# Mutational analysis of a minibinder against a bacterial flavin reductase like domain-containing protein

The target was a flavin reductase like domain-containing protein from bacteria.

Target sequence: MEYFNVPYATYLEETLSILADPGLLLVTAGPDSKPNAMTIGWGTIGIIWSKPLFIVLVRPSRYTYKLLEDSDSFTVCVPSETLYDAVHFCGTHSGRDYNKFRKCDLSLLPSGRVSAPGIARCPVIYECQVVHTNDVIPANLTAEIRASAYPRGDFHRIYYGEIVTVQALPNAAELLAR

Starting minibinder sequence: RMFDIFIEEYANYRLEVIAVVLHNEYDYEKPYYVIVVLATPKAGGESKIVGLIFEKDDDGEWELTEIN

Computed backbone of the complex, before any changes:
């Protein structure tokens, strides 16, 4: 099946529902043309600076954090149920130690507008260019969120990714239905 | 024992669990739970948030290892 471009808001509901459970796949370029995939469970899509953004968070301890020091793009790939085992693996293992694409039998999809590739078989893929970053400020967190999300520090960096294109499969709505 | 310390320090508080969160991010790091507790003095006064970190010991038993 061939991917085609859709407006950024076309699959917002499906994307945000799957972000909450089981998560989405954040993909970055890597050294030696070996990209990395990381599972994300937090993020948002909205309008800032008159741009549609996919805002994602990455802990400094994750391999993806290192990769984003050398790259200014990422993709967010929305999995169908056939990929949920890969979502679990990518959320509990470091790309520093594993070729996650080989381990999970994932195929690369060259991106149209950004350097980071997507994952073939993901029904929806957001191609994002980083336009801003900042760090979670510990003093600005509520006590509950600091205790639950950051009991040992490792405060997230927040990446503001301009959505420069969204690619979707023709049957994405059916593949993402739950 | 960290659990005994917690019980003694909070003996005069009403305790409510408000979140249970699993941290399981890396295969080289043991998973752990954070139990977030709202502690309200029985005598009255301001409540506070306490984080309790539980990890498995070598026998596979969950043990309170940190109080935040």
């Amino acid at each position: 099946m061939e991917y085609f471009n859709v407006p950024y808001a076309t699959y917002l509901e499906e994307t945000l529902s799957i972000l909450a459970d089981p998560g989405l796949l954040l993909v970055t370029a890597g050294p030696d043309s070996k990209p990395n995939a990381m599972t994300i469970g937090w993020g948002t899509i909205g309008i800032i600076w008159s741009k549609p953004l996919f805002i994602v968070l990455v802990r400094p301890s994750r391999y993806t954090y290192k990769l984003l020091e050398d790259s200014d793009s990422f993709t967010v790939c929305v999995p169908s149920e056939t990929l949920y085992d890969a979502v679990h693996f990518c959320g509990t293992h470091s790309g520093r130690d594993y070729n996650k694409f080989r381990k999970c039998d994932l195929s690369l999809l060259p991106s149209g507008r950004v350097s980071a590739p997507g994952i073939a078989r993901c029904p929806v893929i957001y191609e994002c260019q980083v336009v801003h970053t900042n760090d979670v400020i510990p003093a600005n967190l509520t006590a509950e969120i600091r205790a639950s999300a950051y009991p040992r520090g490792d405060f997230h960096r927040i990446y503001y990714g301009e959505i420069v294109t969204v690619q979707a499969l023709p049957n994405a709505a059916e593949l993402l239905a739950r | 024992r960290m659990f005994d310390i917690f019980i003694e320090e909070y003996a005069n508080y009403r305790l409510e669990v408000i979140a249970v969160v699993l941290h399981n991010e890396y295969d080289y790091e043991k998973p752990y739970y954070v139990i977030v507790v709202l502690a309200t003095p029985k005598a009255g006064g301001e409540s506070k948030i306490v984080g309790l970190i539980f990890e498995k010991d070598d026998d596979g038993e969950w043990e309170l290892t940190e109080i935040n």

All structures and binding effects described here are model predictions, and experiments might show otherwise.

1. The first candidate carried V36W. V36, on the binder's second strand, rested against the helical target residues A147 and S148. The prediction was that, should V36W be adopted, the target would be held far more weakly than by the starting design, which remained the incumbent. No reliable binding geometry emerged. Tryptophan is much bulkier than valine, and a helix face lined with such small side chains probably lay too close to admit it.

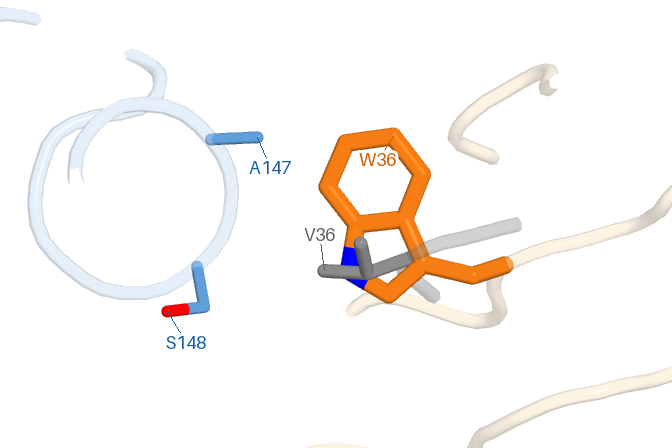
Binder mutation V36W beside target A147 and S148, with the old side chain in gray, the new one in orange and target residues in blue. Each close-up shows one of several predicted models, with close polar atoms joined by dashes; the description keeps to bonds found in a majority of the models.

2. I49V shortened a side chain on the binder's third strand that lay against target A143. With this mutation, predicted affinity roughly matched that of the incumbent, which was retained. Valine still reached A143, suggesting that the extra carbon of isoleucine added little.

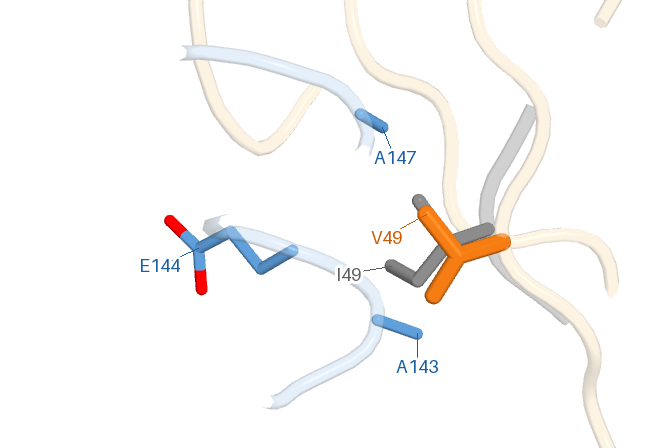
Binder mutation I49V with target A143, E144 and A147.

3. E25Q removed the charge from a binder loop residue that formed a salt bridge with target R59 but also lay near the like-charged D154. Predicted binding persisted essentially unchanged, and the mutation was not kept. Glutamine only grazed target R59, R62, G91 and T92. Relief from repulsion by D154 may have offset the lost salt bridge.

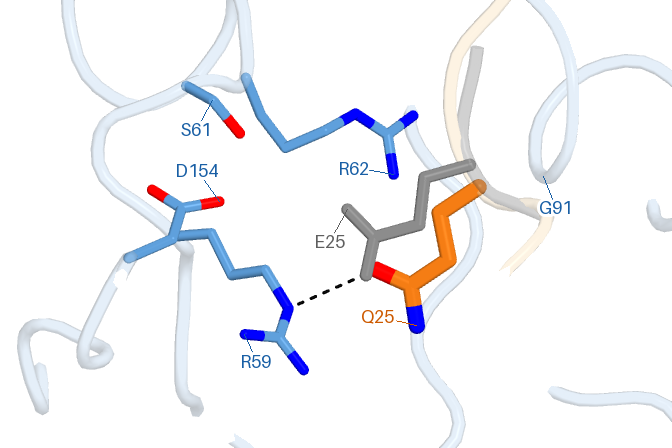
Binder mutation E25Q with target R59, S61, R62, G91 and D154.

4. F54Y added a hydroxyl group to a residue on the binder's third strand that had no persistent contact with the target. The candidate was predicted to be about affinity-preserving, and the incumbent stood. Tyrosine made no lasting contact either, consistent with a position outside the interface.

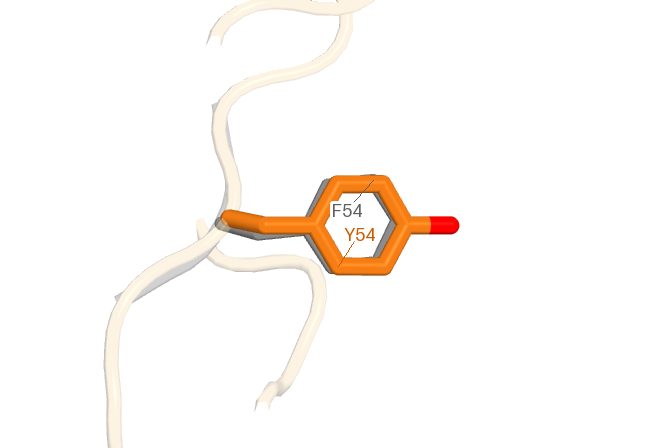
Binder mutation F54Y, with no target residue near enough to be drawn.

5. This candidate combined D27L with V36E. In the binder's loop, D27 made a backbone-to-backbone hydrogen bond with target T92, touched H93 and lay near the like-charged D97, while V36 met A147 and S148. Placed in the incumbent, the pair shifted predicted binding very unfavorably and was discarded. The binder could not be positioned with any certainty. Burying a glutamate against the helix could be costly, as could losing a polar loop residue, but the two effects were not separable.

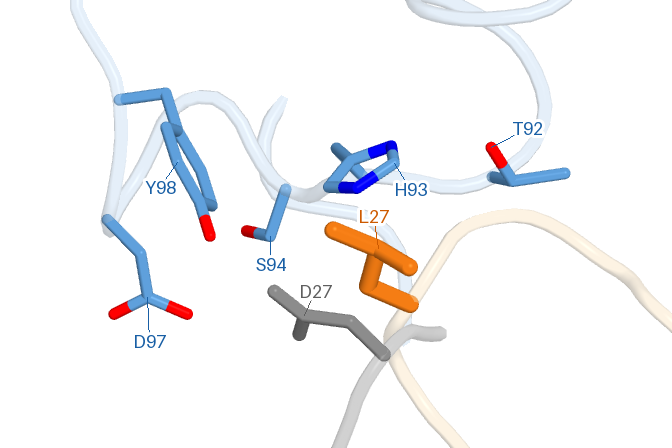
Binder mutation D27L, with the variant superposed on the earlier design's pose, near target T92, H93, S94, D97 and Y98.

6. I18M and Y32Q were introduced together. I18, on the binder's first strand, leaned on target E144, and Y32, on the second, lay against P151 and R152. With both adopted, the target was expected to be held much more weakly, so neither was kept. The prediction settled on no dependable arrangement. An aromatic ring offers a broad face to proline and arginine that glutamine lacks, although the more flexible methionine may also have contributed.

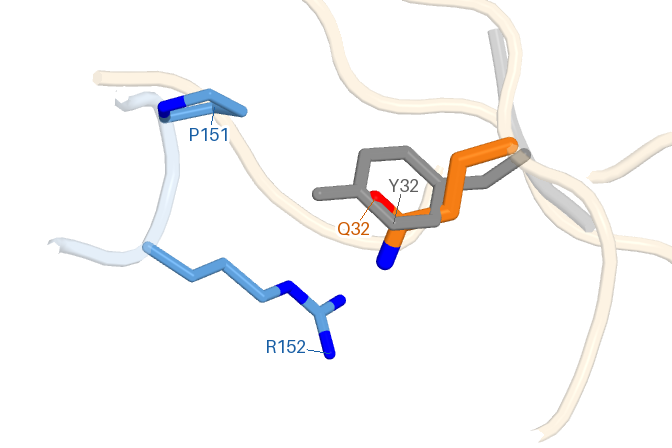
Binder mutation Y32Q with target P151 and R152.

7. V36A trimmed the binder valine that met target A147 and S148. Computed affinity decreased relative to the incumbent, which kept its place. The binding geometry was again uncertain, though the penalty was smaller than with tryptophan. Since both a larger and a smaller residue fared worse, the position appeared to need a close fit, with alanine probably leaving a gap.

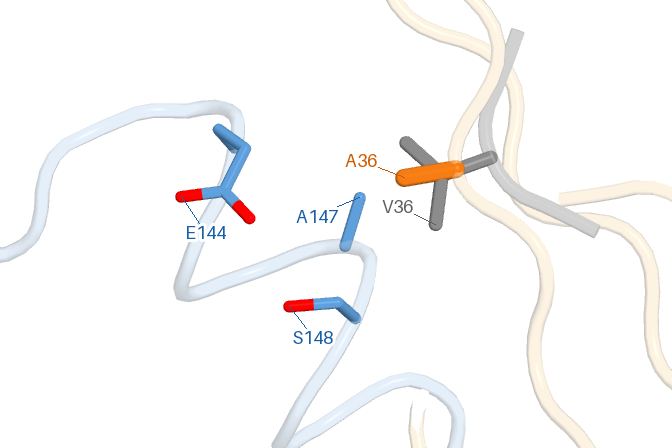
Binder mutation V36A with target E144, A147 and S148.

8. The next candidate paired H23Y with E25P. H23, on the binder's first strand, hydrogen-bonded to the backbone of target S148 and contacted A149 and P151, while E25 paired with R59. Relative to the incumbent, predicted binding deteriorated, and the pair was dropped. Tyrosine lay against R59 instead of the histidine's partners, and proline had no stable contact. Because E25Q had given up the salt bridge at little cost, the lost histidine contacts or a loop constrained by proline seemed likelier causes, though neither was isolated.

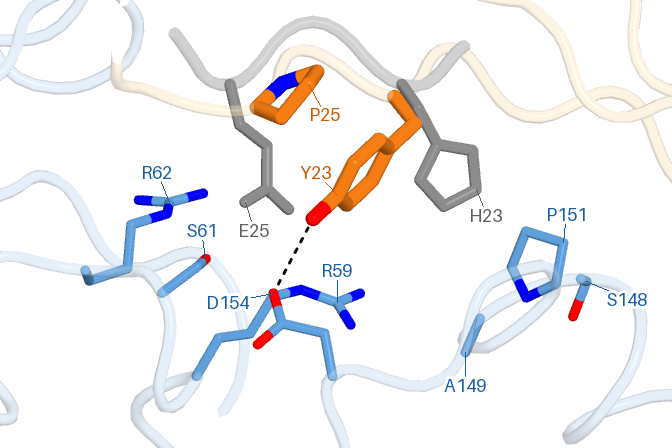
Binder mutations H23Y and E25P with target R59, S61, R62, S148, A149, P151 and D154.

9. V34M was combined with E66Q. V34, on the binder's second strand, touched target P151, and E66, on the fourth, formed a salt bridge with R152. The candidate was predicted to be strongly affinity-lowering and was set aside. No trustworthy complex was obtained. Methionine may have crowded the proline, and glutamine could not supply a countercharge to the arginine; either or both might explain the loss.

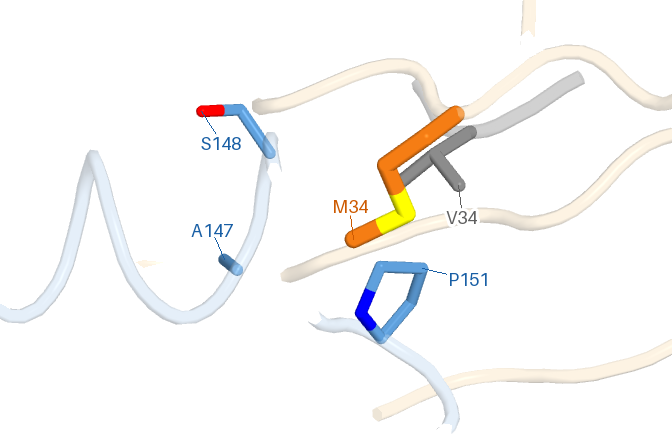
Binder mutation V34M with target A147, S148 and P151.

10. D27F and V34T altered the binder's loop aspartate, which adjoined target T92 and H93, and the valine beside P151. When placed in the incumbent, they shifted modelled binding unfavorably and were not retained. Threonine preserved the P151 contact, whereas phenylalanine merely brushed T92 and the backbone hydrogen bond was lost. This polar region may suit hydrophobic residues poorly, in keeping with the D27L candidate, but a cost from the threonine hydroxyl could not be excluded.

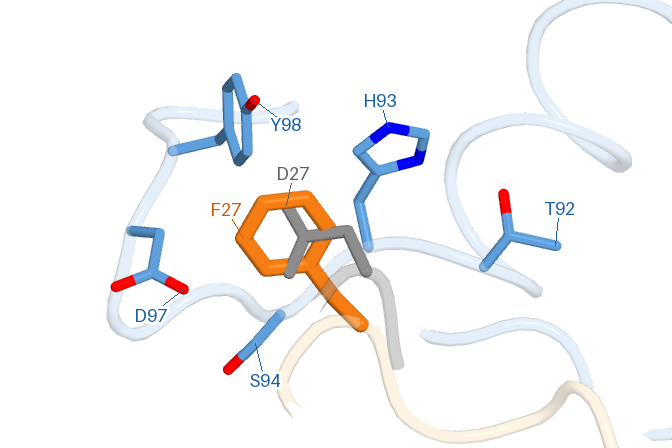
Binder mutation D27F with target T92, H93, S94, D97 and Y98.

11. E55D shortened an acidic side chain on the binder's third strand that formed a salt bridge with target R152. Should E55D be adopted, the prediction ran, the target would be held more tightly, and this candidate became the incumbent. Aspartate kept the salt bridge, and elsewhere binder D27 gained a hydrogen bond to target S94. The shorter side chain may have paired with the arginine at less cost in flexibility, or let the binder settle slightly differently.

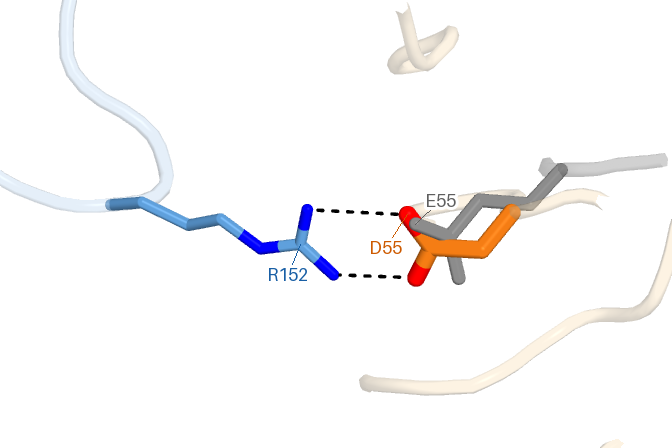
Binder mutation E55D with target R152.

12. Y32A removed the binder's aromatic ring from beside target P151 and R152. Predicted affinity fell steeply relative to the new incumbent, and the tyrosine stayed. The complex no longer had a well-defined geometry. As a single mutation, this showed the importance of Y32 more directly than the earlier pair containing Y32Q, and suggested that the ring's broad contact anchored the binder on this target loop.

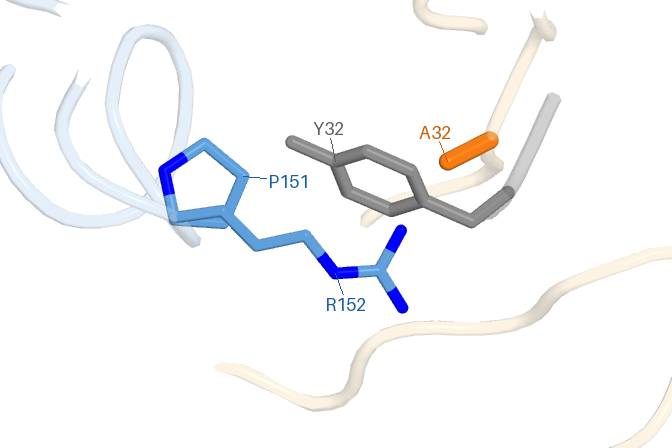
Binder mutation Y32A with target P151 and R152.

13. D55M replaced the binder aspartate paired with target R152 by an uncharged, largely nonpolar residue. Computed binding deteriorated, and D55 was retained. Methionine made only marginal contact with the arginine. Both acids tried here had formed the salt bridge, so the missing negative charge was the likely cause.

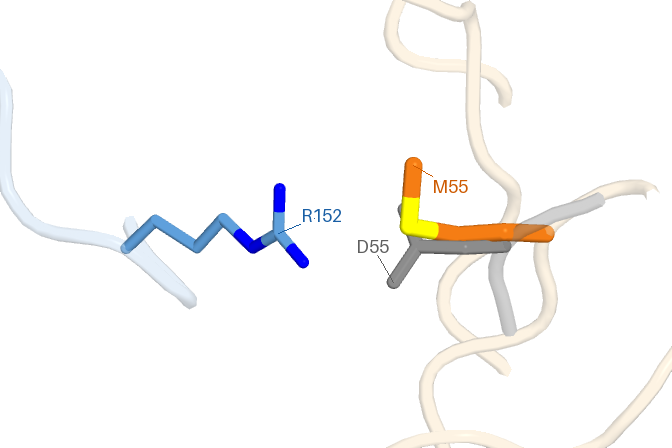
Binder mutation D55M with target R152.

14. Y26H changed a binder loop residue that, in the incumbent, hydrogen-bonded to target R62 and lay against R62, T92, H93 and S94. The candidate was predicted to be affinity-enhancing and became the incumbent, carrying E55D with it. Histidine took different partners, resting against target R59 and D154 and hydrogen-bonding to the latter. Binder E25 also gained a backbone hydrogen bond to R62, and binder Y28 came to lie on target R96. The smaller ring, able to donate a hydrogen bond to a carboxylate, apparently allowed a better seating of the loop.

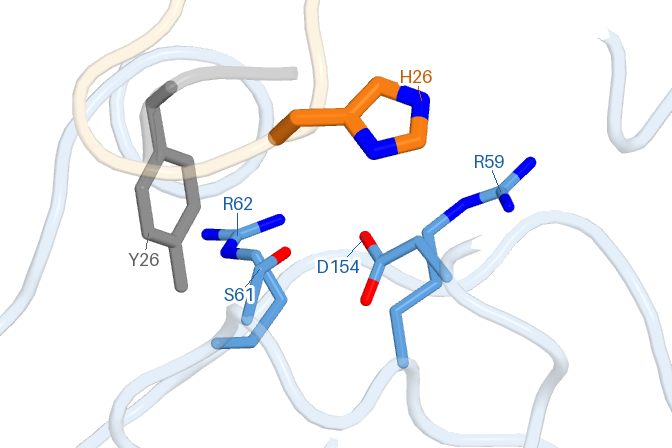
Binder mutation Y26H, with the old binder superposed on the new pose, near target R59, S61, R62 and D154.

15. E25K reversed the charge of the binder residue that now lay against target R59, formed a salt bridge with it and hydrogen-bonded through its backbone to R62. Placed in the incumbent, it shifted predicted binding unfavorably and was rejected. Lysine scarcely reached target T92, and binder H26 left R59 and D154 for R62. A neutral glutamine had been tolerated in the earlier loop, but a positive charge was probably repelled by the arginines, displacing the histidine as well.

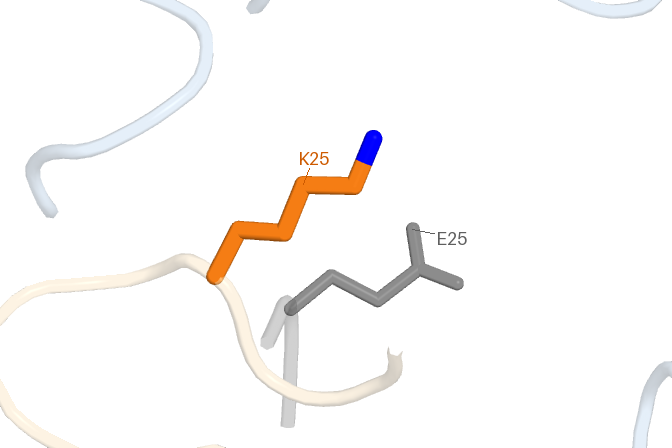
Binder mutation E25K, with the old binder superposed on the new pose and no target residue near enough to be drawn.

16. N24H enlarged a binder loop residue that rested on target T92. Were it adopted, the target was expected to be held more weakly, so the incumbent was unchanged. The new histidine only skimmed target G91 and T92, and binder H26 again lost its contacts with R59 and D154. The ring may have fitted poorly in the asparagine's place and disturbed the neighboring residues.

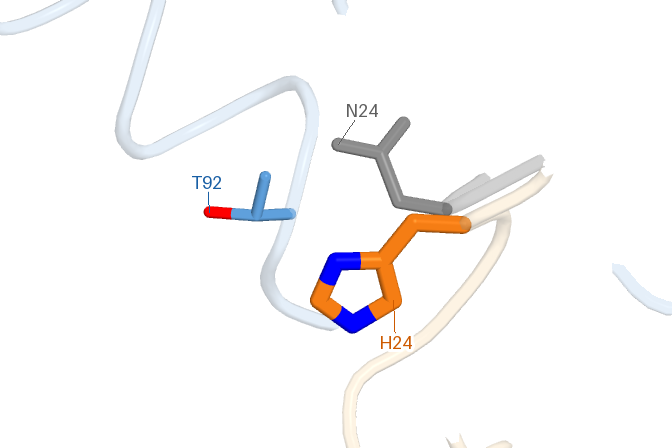
Binder mutation N24H with target T92.

17. E25D was combined with N68K. Binder E25 engaged target R59 through its side chain and R62 through its backbone, while N68, ending the fourth strand, hydrogen-bonded to the backbone of target P151. With both mutations, predicted affinity increased relative to the incumbent, and both were kept. Aspartate retained the contact and salt bridge with R59 but not the hydrogen bond to R62, and lysine preserved the bond to P151. These contacts did not explain the gain, and neither mutation could be credited alone.

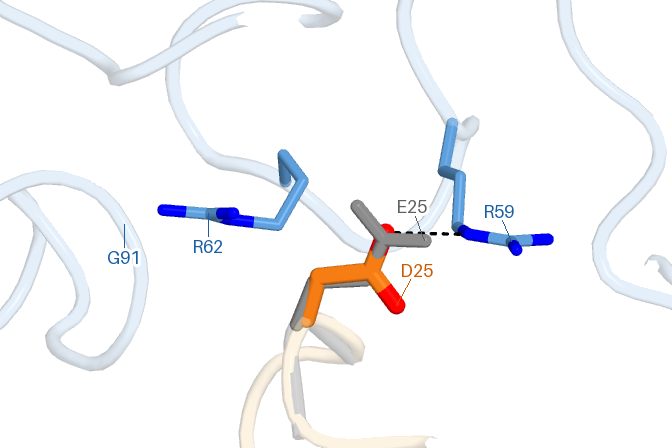
Binder mutation E25D with target R59, R62 and G91.

The last incumbent was the best design overall. It carried E25D, Y26H, E55D and N68K, had a confidently modelled interface, and was predicted to bind far better than the starting design.

Final minibinder sequence: RMFDIFIEEYANYRLEVIAVVLHNDHDYEKPYYVIVVLATPKAGGESKIVGLIFDKDDDGEWELTEIK

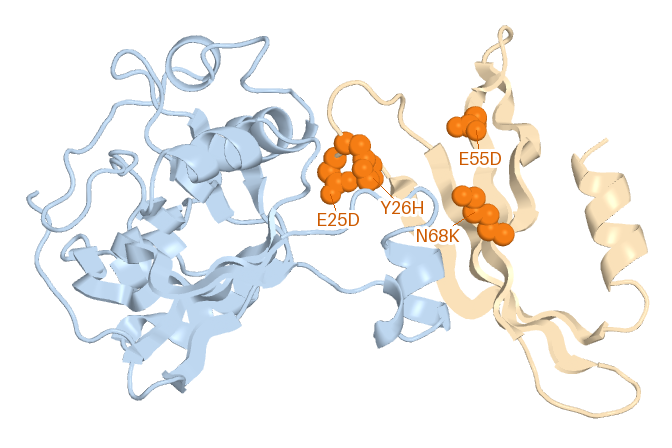
The final complex, with the target in pale blue, the binder in pale orange and the side chains that differ from the start as orange spheres.

Taken together, the predictions favored a binder whose strands fitted closely against the target helix from A143 to A149 and the following P151 and R152. An aromatic residue at binder position 32 and valine at 36 had the clearest support, whereas position 49 accepted isoleucine or valine. Binder I18, H23, V34 and I53 completed this surface, and K68 bonded to the P151 backbone, but their individual contributions were not tested. Target R152 was best met by acidic residues, with aspartate preferred at binder position 55 and glutamate present at 66.

On the target's polar, arginine-rich patch, the predictions favored a loop of compact polar residues. In the final design, binder N24 rested on T92, D25 paired with R59, and H26 hydrogen-bonded to D154. Binder D27 formed salt bridges with R62 and R96 and hydrogen bonds with S61, Y63 and S94, while binder Y28 engaged R96 and D97. The predictions argued against removing the ring at binder position 32, markedly enlarging or shrinking 36, neutralizing 55, and placing a positive charge at 25 or a histidine at 24. Hydrophobic residues at 27 also appeared unfavorable, although that evidence came only from paired mutations.